# Editing a minibinder against ribonuclease H

The target is ribonuclease H from Pseudomonadota: MQNFLVIYCDGACSGNPGPGGWGAVLIWGDSIKEISGYENTSTNNRMELTAAIEALKQVSRPVKIKIYTDSTYVMRGITDWISTWKRNKWNGGKIKNVDLWQKLDDISQKFIIEWNWVRGHSGDKYNEIADKLARQAIETNYKK

The starting design is a 66-residue minibinder: ERPISRAGFERLAAFARRDPAVSERLRRDRRGGLDLTPLAVFQYIKRSVPLSDEEKAALRRVYESL

In silico complex, binder last:
């Protein structure tokens, strides 16, 4: 019996800044949930953070979570930078994307999460699905 | 990845000893049947406890020994 939730999340942006999309796949046993979203103007790093935040918002129970991301930015932040930022009170807000980092930190405290990096575009099925969701969100919503 | 052993858990959790909220959360989740991995426990402590650089290095060495 599976007693953990698996999340794959990914972000995309057409331009930097530009139209952005994010996607996530949430897996519980045989059940799969796909979510995505769009922002008219964003960056790759903001969409990567948003994907993780929005995926965690879907979780209503205290379960073990394994998150997979291909973003070294997200991985470095949550494993290395965030503890320093909390200690120095977020450097007075002088941190890029501090709004999203604070949101991610707040929601992450509800869970004990295992964060795993995956190489993007390397054939990982669910990472590729999350990537497609992010890119399709842009394609569906961006009107030139 | 394998569930963390009791000995491994206690070695990592020692780094959170001075933080009651983090310590209680780790022990509650372990008692609640969550199959915590060494990686999950390591990352949670590193993210949640305001450790010095020396303490972070020591924590990593314990994690790598598991």
């Amino acid at each position: 019996m599976q007693n953990f939730l698996v999340i794959y999340c990914d972000g995309a942006c057409s331009g930097n800044p530009g139209p952005g999309g994010w996607g996530a796949v949430l897996i519980w046993g045989d059940s799969i949930k796909e979510i995505s979203g769009y922002e008219n103007t964003s960056t790759n790093n903001r969409m990567e953070l948003t994907a993780a935040i929005e995926a965690l918002k879907q979780v209503s129970r205290p379960v073990k979570i394994k998150i997979y991301t291909d973003s070294t930015y997200v991985m470095r932040g949550i494993t290395d930078w965030i503890s320093t930022w909390k200690r120095n009170k977020w450097n007075g807000g002088k941190i890029k994307n501090v709004d999203l980092w604070q949101k991610l930190d707040d929601i992450s405290q509800k869970f004990i999460i295992e964060w795993n990096w995956v190489r993007g575009h390397s054939g990982d099925k669910y990472n590729e699905i999350a990537d497609k969701l992010a890119r399709q969100a842009i394609e569906t919503n961006y009107k030139k | 990845e394998r569930p963390i052993s009791r000995a491994g858990f206690e070695r990592l959790a020692a780094f959170a000893r001075r933080d009651p909220a983090v310590s209680e959360r780790l022990r509650r989740d372990r008692r609640g049947g969550l199959d915590l991995t060494p990686l999950a426990v390591f990352q949670y402590i590193k993210r949640s406890v305001p450790l010095s650089d020396e303490e972070k290095a020591a924590l990593r060495r314990v994690y790598e020994s598991l």

The site on the target spans a helical stretch from Met75 to Arg87, another from Asp105 to Lys110, the loop residues Phe111 and Ile112, and a strand from Ile113 to Asn116. A loop carrying Val63 and Lys64 lies at its edge.

All structures and effects described here come from computation, not from experiment. Each variant makes one edit to the template, the best design so far. Edited positions always belong to the binder.

## L51A

Problem: What happens when Leu51, in the loop after the binder's third helix, shrinks to alanine?

Solution: L51A leaves predicted binding about the same. Leu51 hydrogen bonds to the target's Arg87 through its backbone, whereas Ala51 hardly reaches that residue. The contact seems dispensable, and the starting design remains the template.

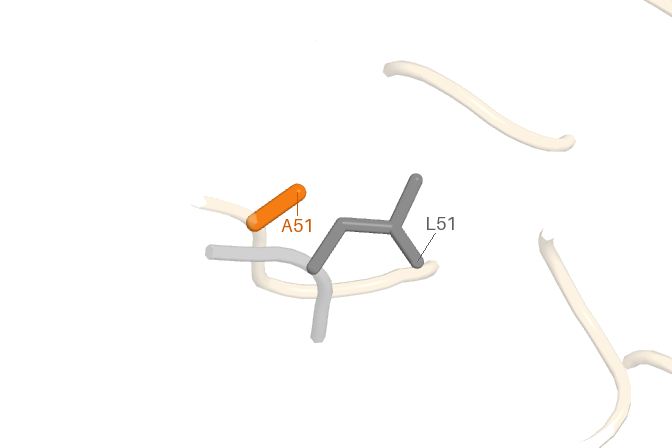
Close-up of L51A with the old side chain gray and the new one orange; target residues, blue in the close-ups, are too distant to appear here. In every panel, a dashed line is a polar contact in that particular model; the text goes by what most predictions agree on, which may be fewer bonds.

## Y44F

Problem: Does it matter if Y44F removes a hydroxyl from the third helix?

Solution: Computed binding holds steady. Both rings rest against the target's Ile112, which suggests that the hydroxyl adds little in this template. Tyr44 stays.

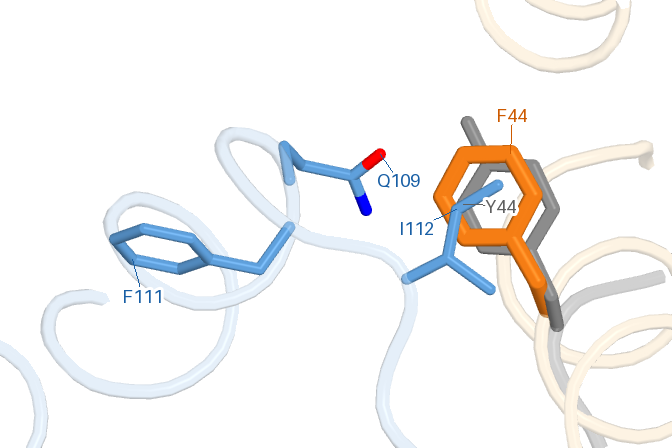
Y44F beside the target's Gln109, Phe111 and Ile112.

## D35Y

Problem: How does D35Y, in the loop before the third helix, affect the design?

Solution: The variant is predicted to bind about as well as the template. Asp35 makes a backbone hydrogen bond to the target's Lys64, but the model cannot place Tyr35 reliably, so contacts do not explain the tie. The edit is set aside.

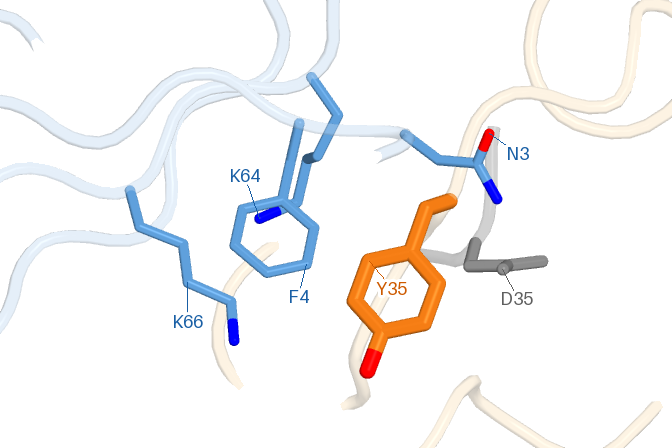
D35Y with the target's Asn3, Phe4, Lys64 and Lys66.

## Q43F

Problem: What does phenylalanine do in place of Gln43 on the third helix?

Solution: With Q43F, computed binding goes down. Gln43 lies against the target's Trp115 and hydrogen bonds to its backbone. A phenyl ring cannot form that bond, a plausible cause of the loss, although its own placement is uncertain. The template keeps Gln43.

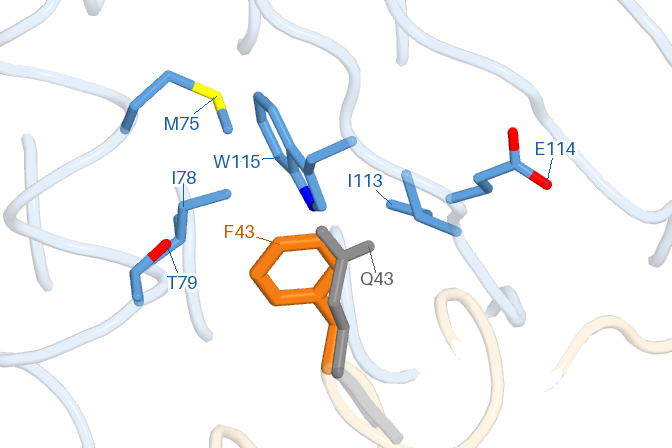
Q43F among the target's Met75, Ile78, Thr79 and Trp115.

## D29L

Problem: What follows when D29L replaces a charge on the second helix with a hydrophobic side chain?

Solution: Predicted binding is essentially unchanged. Like aspartate, leucine touches the target's Ile112. The binder's Lys46 and Arg47 gain contacts, while its Arg25 loses hydrogen bonds to the backbone of the target's Gln109 and Lys110. These shifts may cancel, and the edit is not kept.

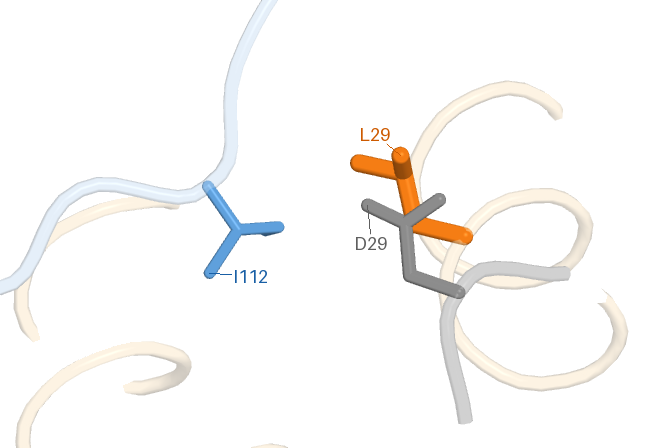
D29L next to the target's Ile112.

## Q43W

Problem: How does tryptophan fare at position 43?

Solution: The Q43W variant is expected to be a weaker binder. As with phenylalanine, the ring has no dependable modelled position. Tryptophan can donate a hydrogen bond, but it may be too bulky and rigid to meet the target's Trp115 backbone as glutamine does. Gln43 stays.

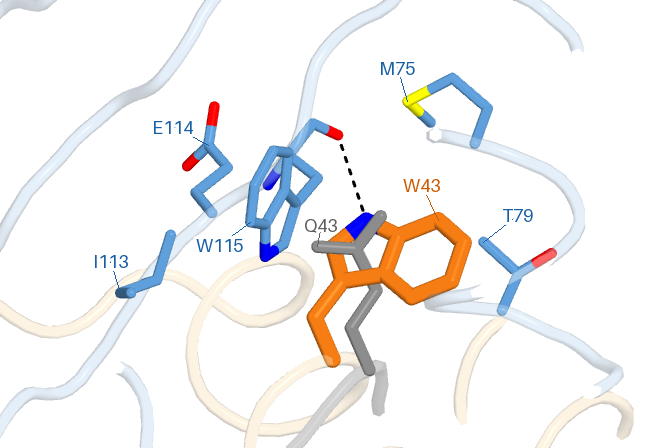
Q43W near the target's Met75, Thr79, Glu114 and Trp115.

## D29F

Problem: What does phenylalanine do at position 29?

Solution: D29F sends computed binding up by a large margin. Where aspartate touches only the target's Ile112, Phe29 spreads across Lys110, Phe111 and Ile112. The binder's Ala40 also settles against Ile112, while Arg25 loses the same hydrogen bonds as in D29L.

Since leucine made no difference, removing the charge is probably not enough. The broad ring seems to pay off by covering more nonpolar surface. This variant becomes the template.

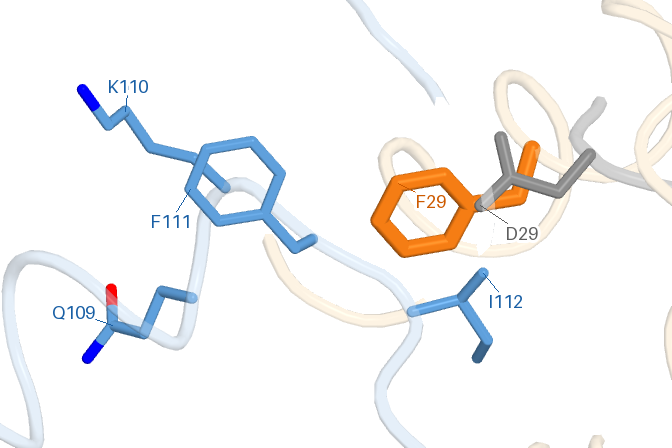
D29F with the target's Gln109, Lys110, Phe111 and Ile112.

## K46N

Problem: What is the effect of K46N, which puts a shorter, neutral side chain on the third helix?

Solution: Computed binding barely moves. Lys46 leans on the target's Thr79 and Asp80, hydrogen bonding to the Thr79 backbone and forming a salt bridge with Asp80. Asn46 keeps the bond to Thr79, loses the bridge and adds a backbone hydrogen bond to Ser83. The bridge appears replaceable, but the template is unchanged.

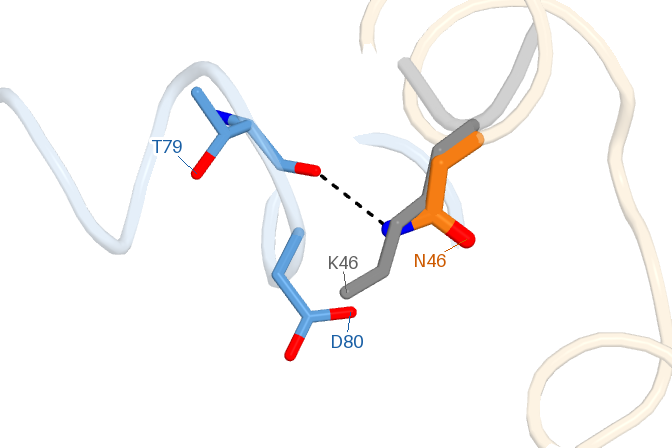
K46N beside the target's Thr79 and Asp80.

## R25N

Problem: Does shortening Arg25 on the second helix to asparagine change anything?

Solution: R25N is predicted to bind much like the template. With Phe29 in place, Arg25 only grazes the target's Gln109, and asparagine does the same. There seems to be little to lose here, and the edit is dropped.

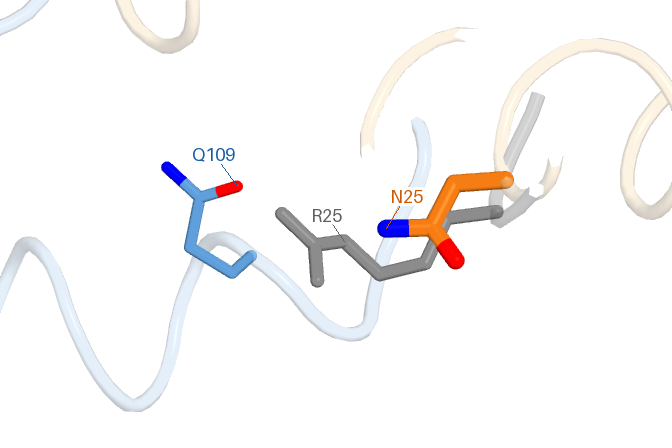
R25N near the target's Gln109.

## P50L

Problem: What happens when P50L replaces the rigid proline just after the third helix?

Solution: Predicted binding stays level. Pro50 sits against the target's Lys86 and Arg87, while Leu50 finds no lasting contact. This packing probably contributes little. Pro50 remains.

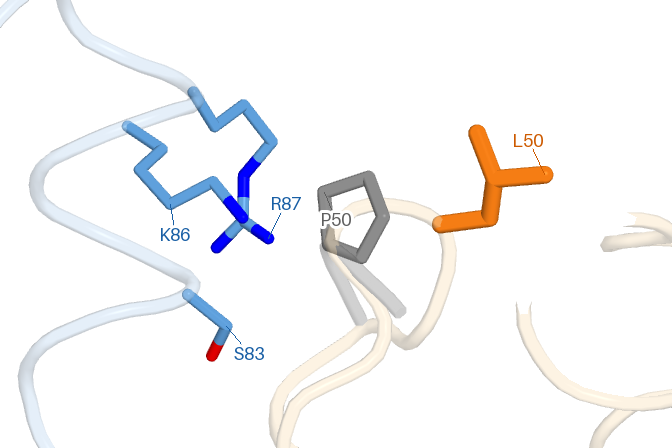
P50L with the target's Ser83, Lys86 and Arg87.

## R47T

Problem: How does the design respond to R47T on the third helix?

Solution: Predicted binding is weaker. In this template, Arg47 lies along the target's Ile78 and hydrogen bonds to the Ser108 side chain and the backbones of Ser108 and Phe111. Thr47 bonds to the Ile78 backbone and touches Ile82, and both residues make a backbone bond to Lys86. Threonine is probably too short to fill the space toward Ser108, so Arg47 stays.

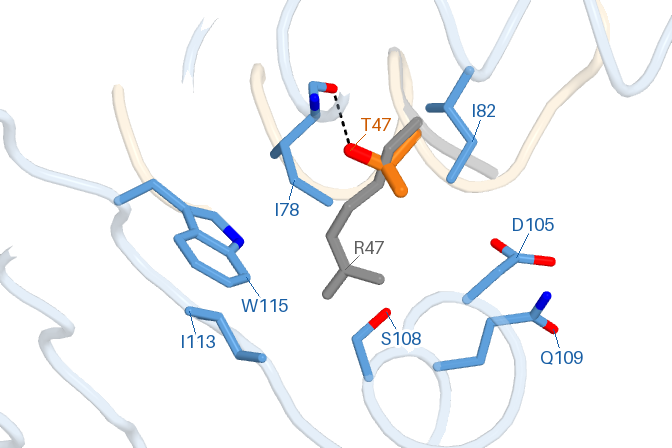
R47T among the target's Ile78, Ile82, Ser108 and Trp115.

## S48G

Problem: What comes of S48G, which removes a side chain late in the third helix?

Solution: There is no clear change in computed binding. Serine and glycine both merely brush the target's Lys86. The binder's Arg47 loses its bond to the target's Phe111 backbone, apparently at little cost. The edit is not carried forward.

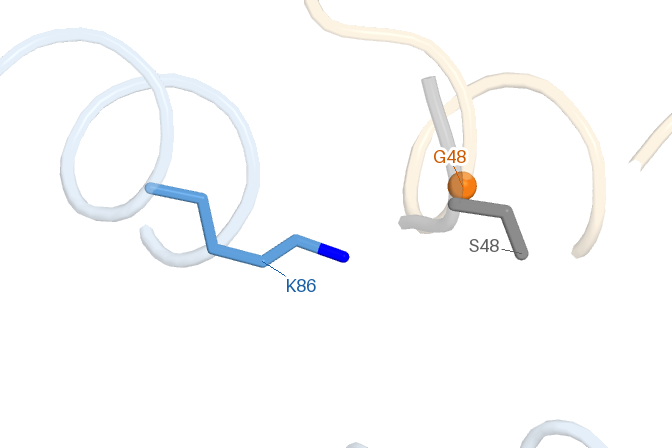
S48G near the target's Lys86.

## K56L

Problem: What does K56L do on the fourth helix?

Solution: This variant is predicted to bind worse. Lys56 forms a salt bridge with the target's Asp80 and hydrogen bonds to its backbone, as well as to Ser83 and Thr84. Leucine offers neither a charge nor a side-chain donor and makes no stable contact. This polar patch seems to suit lysine, which is retained.

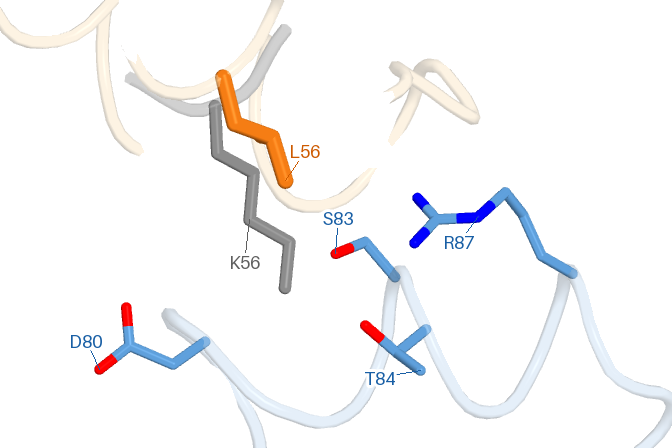
K56L with the target's Asp80, Ser83, Thr84 and Arg87.

## K46A

Problem: What happens when Lys46 is trimmed to alanine?

Solution: The K46A variant is expected to be a much stronger binder. Ala46 gives up the salt bridge with the target's Asp80 and the hydrogen bond to Thr79, simply resting against Thr79. The binder's Ala40 gains packing on the target's Glu114.

The contacts alone do not explain so large a gain. Asparagine also removed the charge, without benefit, so alanine's small size or its preference for helices may be what helps. The new template carries D29F and K46A.

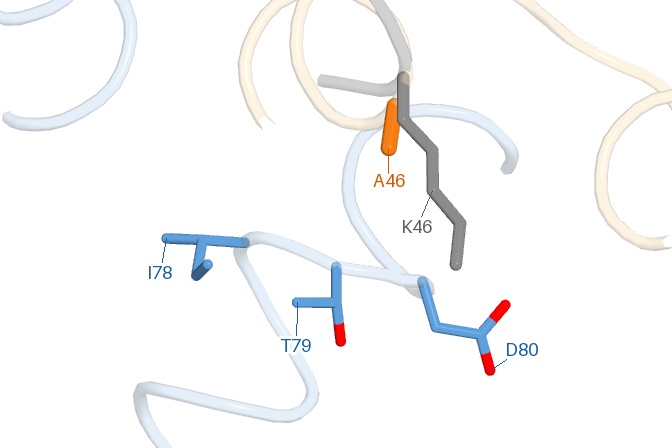
K46A beside the target's Ile78, Thr79 and Asp80.

## T37D

Problem: How does T37D, a negative charge in the loop before the third helix, play out?

Solution: Computed binding goes down. Thr37 has only slight contact with the target's Lys64 and Glu114 in this template. Asp37 forms a salt bridge with Lys64 but also sits close to the negative Glu114, and that repulsion may outweigh the attraction. Thr37 stays.

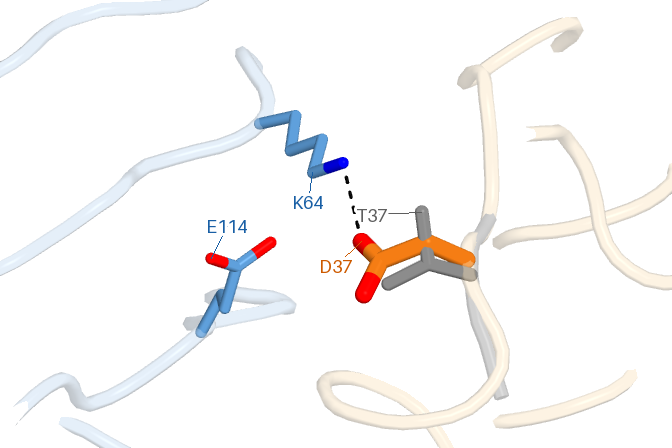
T37D with the target's Lys64 and Glu114.

## R47L

Problem: How does leucine compare with arginine at position 47?

Solution: With R47L, predicted binding is about equal. Leucine loses arginine's hydrogen bonds to the target's Ser108 and Phe111 but nestles against Ile78, Ile82 and Ser108. The binder's Arg25 and Thr37 also gain hydrogen bonds, to the target's Gln109 and Glu114 respectively.

Set beside threonine, tried on the previous template, this suggests that reach matters more than charge. The template keeps Arg47.

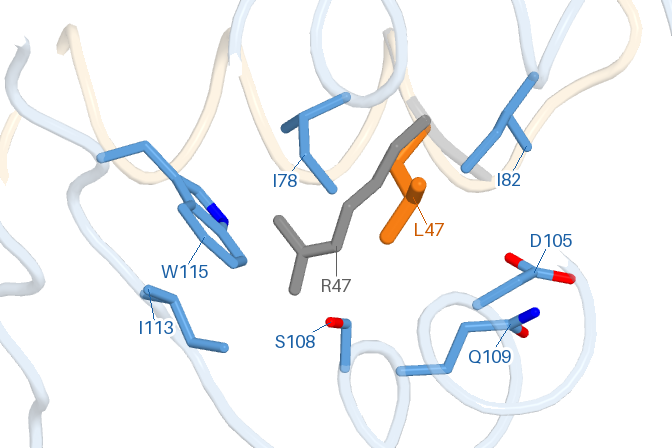
R47L among the target's Ile78, Ile82, Ser108 and Trp115.

## V41T

Problem: What does V41T, a polar swap of similar shape on the third helix, achieve?

Solution: It makes no real difference to computed binding. Both side chains only skim the target's Ile112, probably too lightly for polarity to matter. Val41 remains.

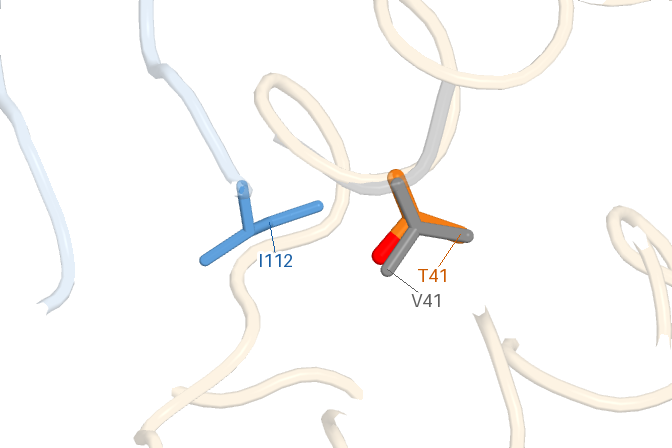
V41T near the target's Ile112.

## D35Y on the D29F/K46A template

Problem: How does D35Y behave alongside Phe29 and Ala46?

Solution: Here the variant is expected to be a weaker binder. The backbone hydrogen bond to the target's Lys64 disappears, and Tyr35 scarcely meets Asn3 or Lys64. The binder's Thr37 gains a bond to the target's Glu114, which apparently does not compensate. The edit is dropped, and its earlier tie shows that an outcome can depend on the template.

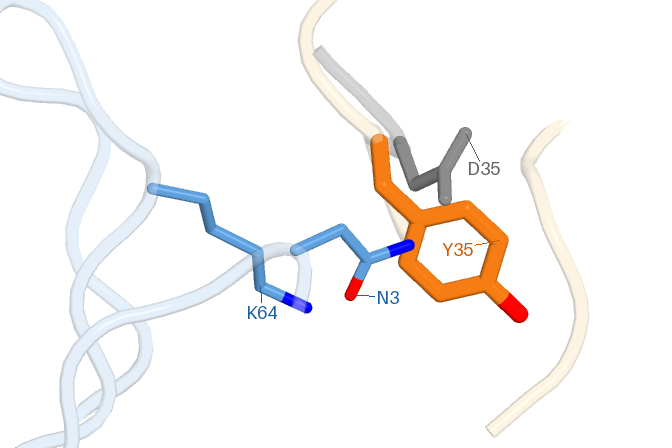
D35Y with the target's Asn3 and Lys64.

## The resulting design

The best design overall carries D29F and K46A: ERPISRAGFERLAAFARRDPAVSERLRRFRRGGLDLTPLAVFQYIARSVPLSDEEKAALRRVYESL

Its predicted binding is far stronger than that of the starting design, and its interface is modelled with confidence.

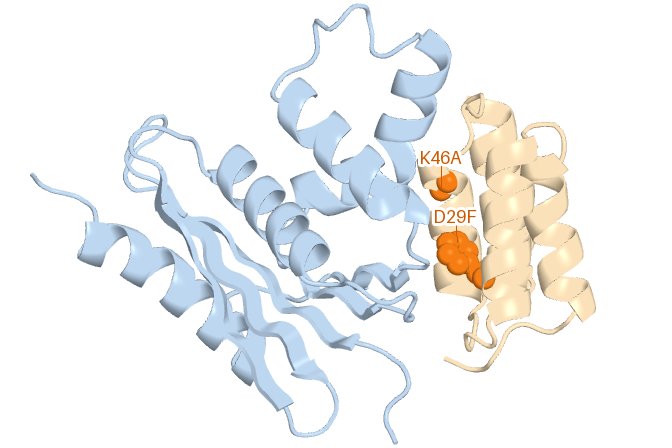
The whole final complex, with the target pale blue, the binder pale orange and the side chains that differ from the start as orange spheres.

## What this target wants

The predictions favor nonpolar cover around the target's Ile112. A broad aromatic ring at binder position 29 spans Lys110 to Ile112, supported by the binder's Leu36, Ala40 and Tyr44.

On the third helix, they favor glutamine at 43 to meet the target's Trp115 backbone, and a small alanine at 46 against Thr79. Position 47 does best with a side chain that reaches from the target's Ile78 to Ser108, whether arginine or leucine. On the fourth helix, lysine at 56 suits the polar patch around the target's Asp80 and Thr84.

The predictions argue against aromatic rings at 43, threonine at 47, leucine at 56, a negative charge at 37 near the target's Glu114 and, in the improved design, tyrosine in place of Asp35. Binder positions 25, 41, 48, 50 and 51 tolerate the edits tried, but none of those edits offers a predicted gain.